# Substitutions in a minibinder against a DUF4440 protein

The target is a DUF4440 domain-containing protein from Gemmatimonadota.

Target sequence: MNLVTGNKTYVPALIALLAFSVSLPGTGTAQDDIERAVENAQRSWLDHDMAALVSGSDTVRLRIPGIAPSASLRPGQAARLLEQYVRPTQELSFQVSSLRELSDDHVYAEMVRVYVVKGTDQQREETVLLGFRKIGGRWSLREVRVTP

Starting binder: DEEEKRKIIIAILIKLLKAKLKILRNMLRRVENSHGHEDKGSRHTIITLRLQIRQAERMIAALEKAQ

All structures and binding outcomes here are computed predictions, and none has been measured.

1. Q55Y changes a glutamine in the binder's second helix that hydrogen-bonds to target Q42 and rests against Q95. The substitution seems to enhance predicted affinity, and this design becomes the reference. The binder shifts, and Y55 lies against target Q42, L46, S93 and Q95. The ring probably helps by bridging the target's helix and neighboring strand with a broader surface.

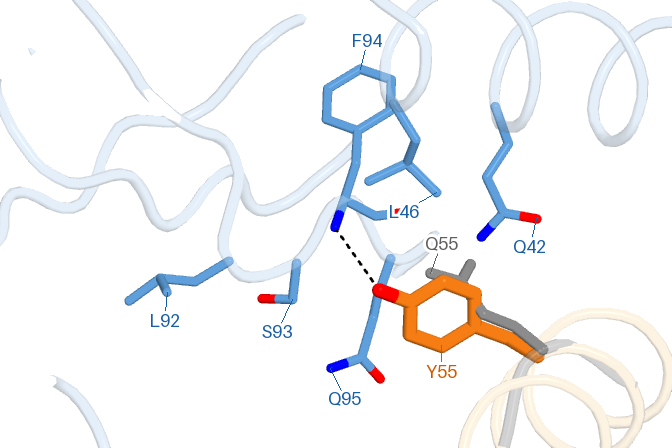
Q55Y near target Q42, L46, S93 and Q95, with the old side chain gray, the new one orange and target residues blue. Dashes in these pictures mark polar contacts in a single prediction; some don't hold up in repeat predictions, and the text doesn't count them.

2. H44L/T48V alters two second-helix residues facing the target's strand: H44 touches L99 and E101, and T48 touches V96. In the model, the pair appears to boost binding, and both are carried forward. The binder resettles with L44 against target L99 and V48 against S98 and L99. Nonpolar side chains plausibly suit the patch around that leucine, though neither substitution can be credited alone.

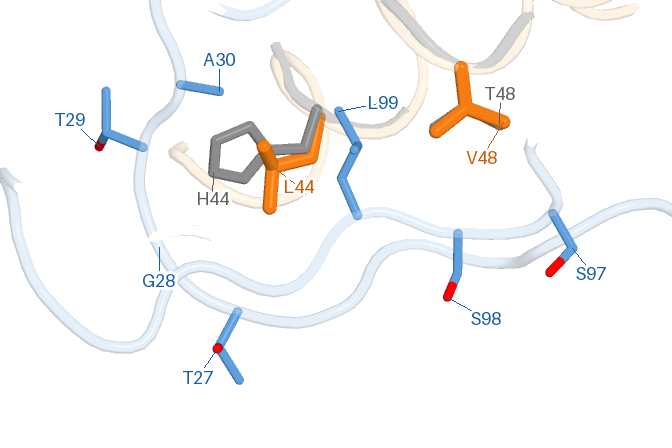
H44L/T48V with target S97, S98, L99 and the T27 to A30 stretch.

3. R50Y/L51I replaces an arginine that forms a salt bridge with target E35 and a leucine nestled among target E35, V38, E39 and V96. Predicted affinity is reduced, so the reference stands. I51 keeps the same neighbors, but Y50 only grazes E35, and binder R58 loses its salt bridge to E39. Poorer charge pairing with the acidic helix is a likely cause, although isoleucine's different shape may contribute.

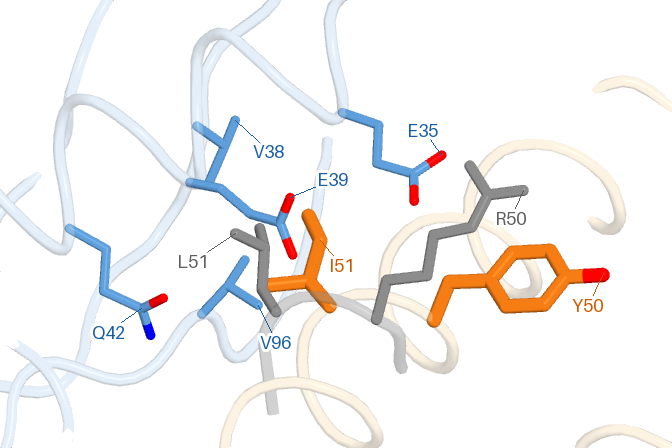
R50Y/L51I beside target E35, V38, E39 and V96.

4. L51G removes the side chain that sits between the target's helix (E35, V38, E39) and strand (V96). This variant shows a large loss in computed affinity and is dropped. The model finds no reliable placement for the binder. Glycine presumably leaves a hole in the interface, and it also tends to destabilize helices.

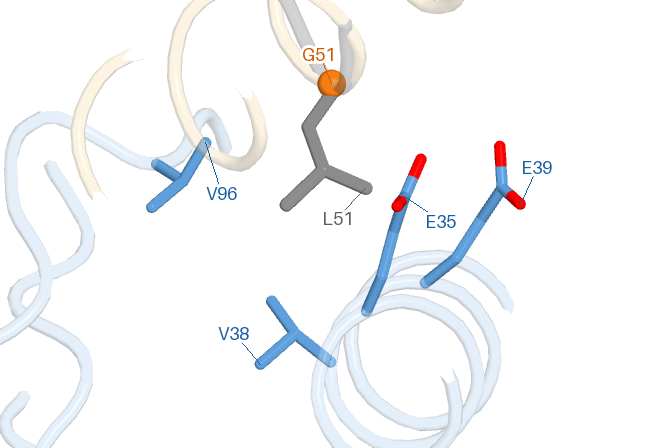
L51G laid onto the earlier pose, with target E35, V38, E39 and V96.

5. R6S/V48I pairs a first-helix arginine that just brushes target V4 with the valine resting on target S98 and L99. Predicted binding deteriorates versus the reference, and neither is kept. S6 has no consistent contact, I48 touches the same residues as valine, and binder R43 gains a salt bridge to target E101. The extra bulk at 48 may nudge the binder out of place, but the contacts offer no clear explanation.

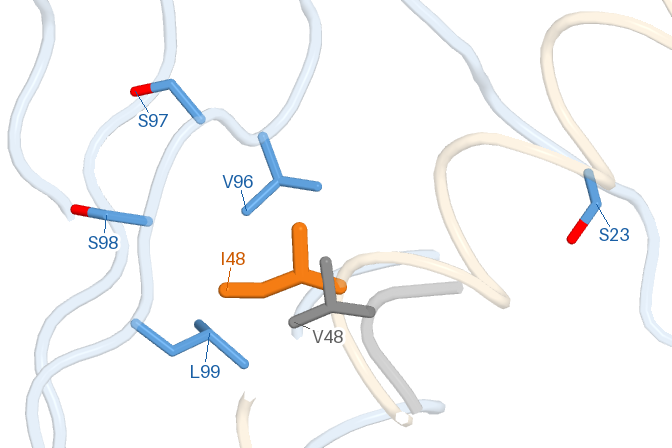
V48I beside target V96, S97, S98 and L99.

6. K40T changes a second-helix lysine that has no stable target contact in the reference. It seems to leave predicted affinity intact and is not adopted. The binder shifts and T40 meets target E101, a contact that apparently adds little.

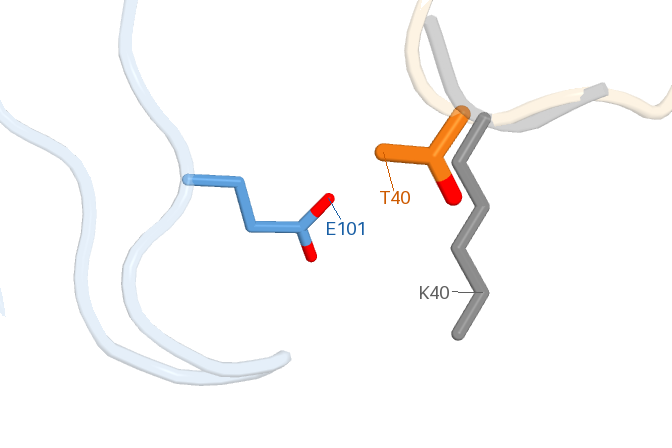
K40T with target E101.

7. L51Y puts a phenol ring in place of the leucine contacting target E35, V38, E39 and V96. In the model, it appears to compromise binding severely, and leucine stays. No dependable bound arrangement emerges. The ring is probably too large for the space, and its hydroxyl would be costly to bury without a partner.

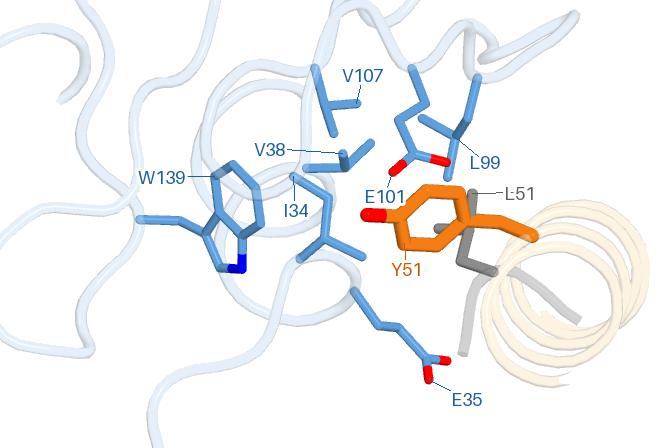
L51Y with target I34, E35, V38 and L99.

8. L51F puts a ring without the hydroxyl at the same spot between target V38 and V96. Predicted affinity is sharply reduced, and the reference is unchanged. F51 keeps leucine's neighbors and adds Q42, but the binder moves: R54 loses its salt bridge to target E39, and Y55 leaves Q42 and L46. Together with glycine and tyrosine, this suggests a site that needs filling but has little room to spare.

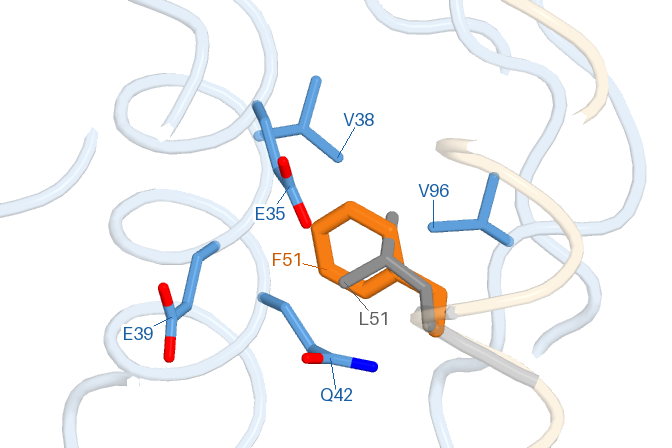
L51F among target E35, V38, E39, Q42 and V96.

9. Q52T shortens a second-helix glutamine that hydrogen-bonds to the backbone of target V96. The variant shows a large loss in computed affinity and is discarded. T52 touches target V22 instead, while binder K20 gains backbone hydrogen bonds to target L18 and F20. Threonine is probably too short to reach the strand, and the new loop contacts do not appear to compensate.

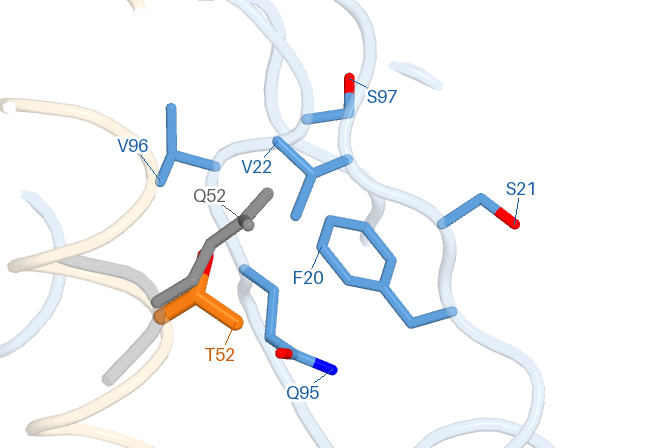
Q52T with target V22, Q95, V96 and S97.

10. L13E puts a charge on the first helix, where leucine leans on target L14 and I15. Predicted binding improves over the reference, and this design takes its place. E13 only skims target P12 and I15. As the binder shifts, R58 gains contact with target V22 and Y55 loses L46. These contacts do not readily explain the gain, which may come from the overall repositioning.

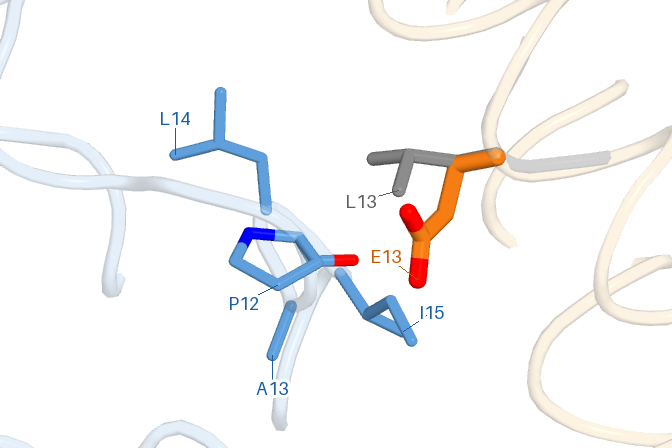
L13E beside target P12, A13, L14 and I15.

11. I9K/R58K changes a first-helix isoleucine with no lasting target contact and a second-helix arginine that touches target F20 and V22, pairs with E39 and hydrogen-bonds to Q42. The pair seems to leave predicted affinity intact and is not carried forward. K9 also makes no lasting contact, and K58 keeps only the E39 salt bridge. A positive charge may be enough at 58 in this setting.

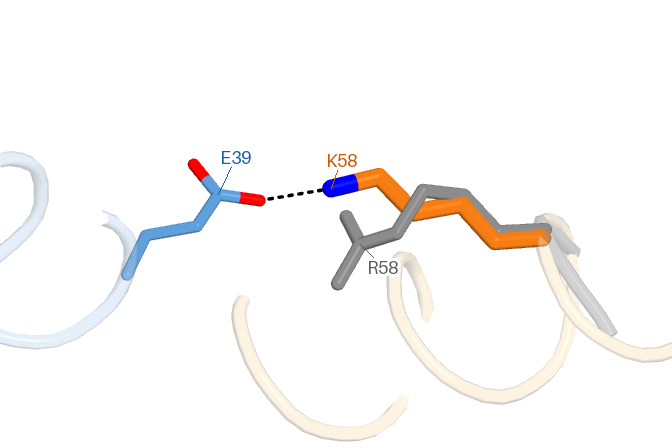
R58K with target E39.

12. R54M removes the charge from a second-helix residue that forms salt bridges with both target E35 and E39. In the model, it appears to compromise binding, so arginine is retained. M54 merely rests against E39, binder Y55 and R58 both lose target Q42, and R58 sits near the like-charged target R43. Losing the two salt bridges is the likeliest cause.

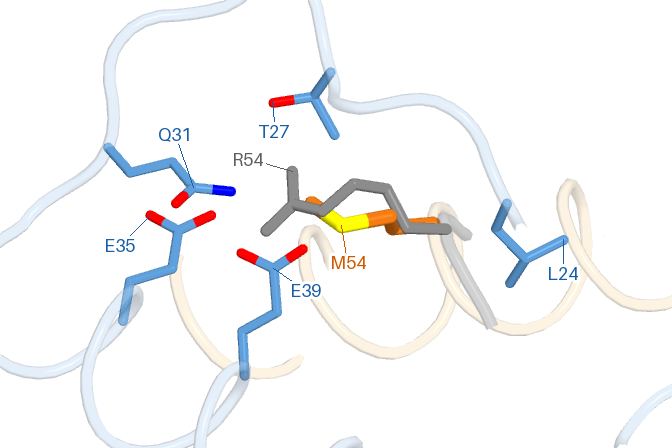
R54M near target E35 and E39.

13. I9K/D39E alters two binder residues without persistent target contacts, one in the first helix and one in the loop. Predicted affinity is essentially unchanged, and the reference stands. Neither new side chain engages the target. Binder K40 loses the salt bridge to target D104 that it has in the current reference, which suggests that this pairing is dispensable.

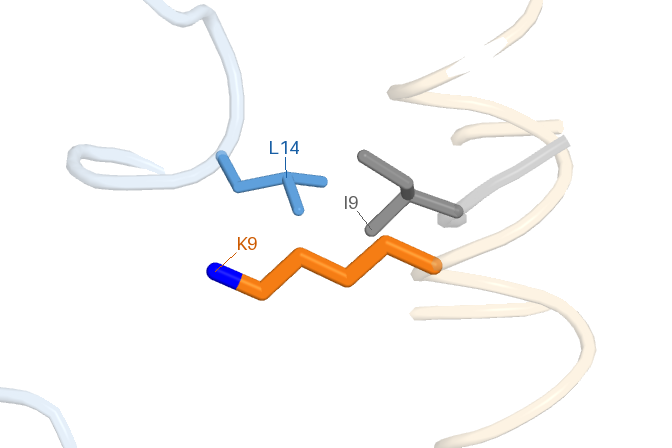
I9K with target L14.

14. K20A/R58K combines a change to the first-helix lysine that hydrogen-bonds to target Q95 with a change to the arginine contacting target F20, V22, E39 and Q42. The variant shows a large loss in computed affinity and is dropped. A20 just grazes target I15, K58 holds only E39, and the K40 salt bridge to target D104 disappears. Since R58K was tolerated in design 11, suspicion falls on K20A or on the combination.

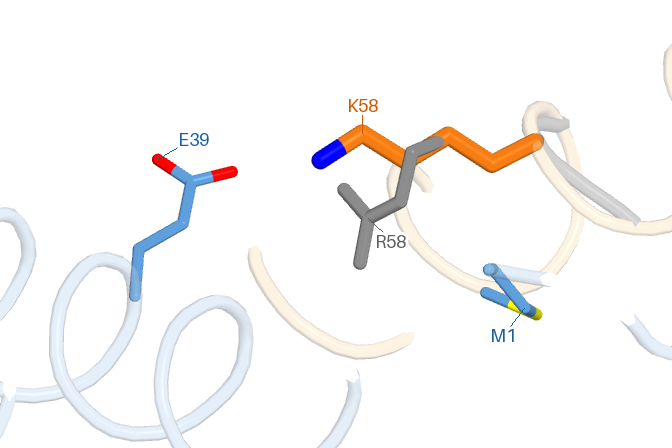
R58K with target M1 and E39.

15. I9K/K20A changes the non-contacting I9 along with the lysine bonded to target Q95. Predicted binding deteriorates versus the reference, and neither is kept. K9 brushes target K8, A20 has no regular partner, and binder L44 and R58 lose target E101 and V22, respectively. I9K appeared in two neutral designs, so the missing Q95 hydrogen bond is the more probable cause. The steeper drop in design 14 hints that R58 matters more once K20 is gone.

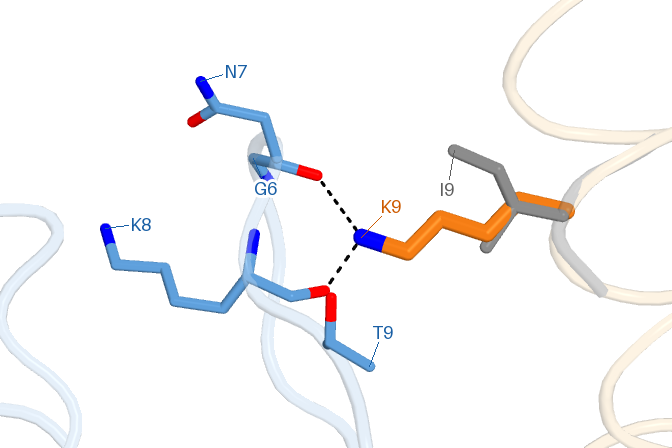
I9K near target G6, N7, K8 and T9.

16. A11R enlarges a first-helix residue that has no sustained contact with the target. It seems to leave predicted affinity intact and is not adopted. R11 does not engage the target either, which probably explains the indifference, and binder R58 slips off target V22 at no evident cost.

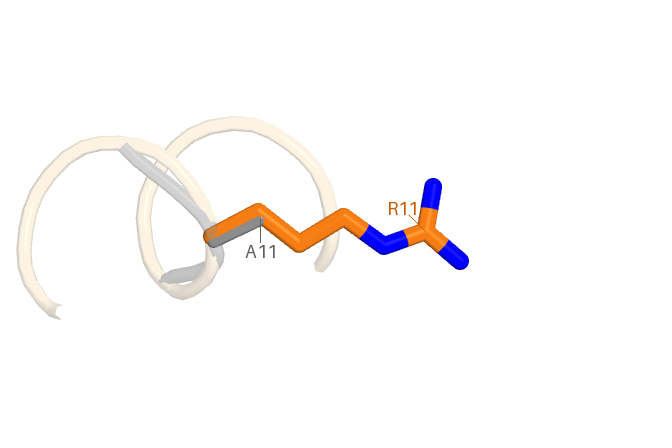
A11R, with no target residue close enough to be drawn.

The best overall is design 10, which carries L13E/H44L/T48V/Q55Y. It is predicted to bind far better than the starting binder, with a confidently modelled interface.

Final binder: DEEEKRKIIIAIEIKLLKAKLKILRNMLRRVENSHGHEDKGSRLTIIVLRLQIRYAERMIAALEKAQ

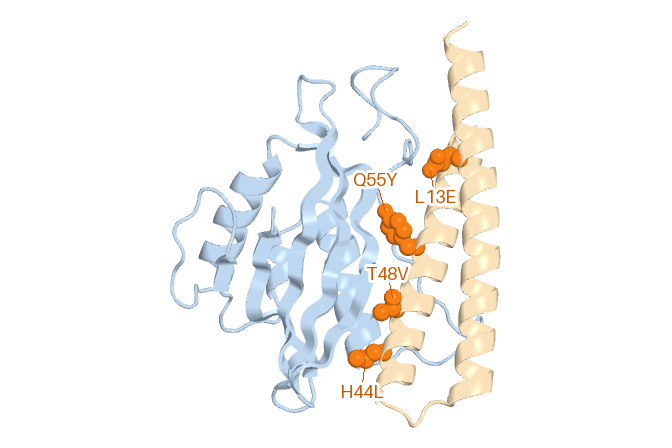
The final complex, with the target pale blue, the binder pale orange and the side chains that differ from the start as orange spheres.

The predictions favor a binder helix laid along the target's E35 to Q42 helix and its S93 to E101 strand. At the center they favor leucine at binder position 51, against target V38 and V96, and disfavor glycine or an aromatic ring there. Nonpolar L44 and V48, introduced together, join I47 around target L99. Tyrosine at 55 spans target Q42 and the strand, while Q52 reaches the backbone of V96 and should not be shortened to threonine.

Facing target E35 and E39, the predictions favor positive charge at binder positions 50, 54 and 58, with the most direct evidence at 54. On the first helix, they favor glutamate over leucine at 13, and keeping K20 for its hydrogen bond to target Q95. Binder positions 9, 11, 39 and 40 look tolerant of the substitutions tried, with no predicted gain from any of them.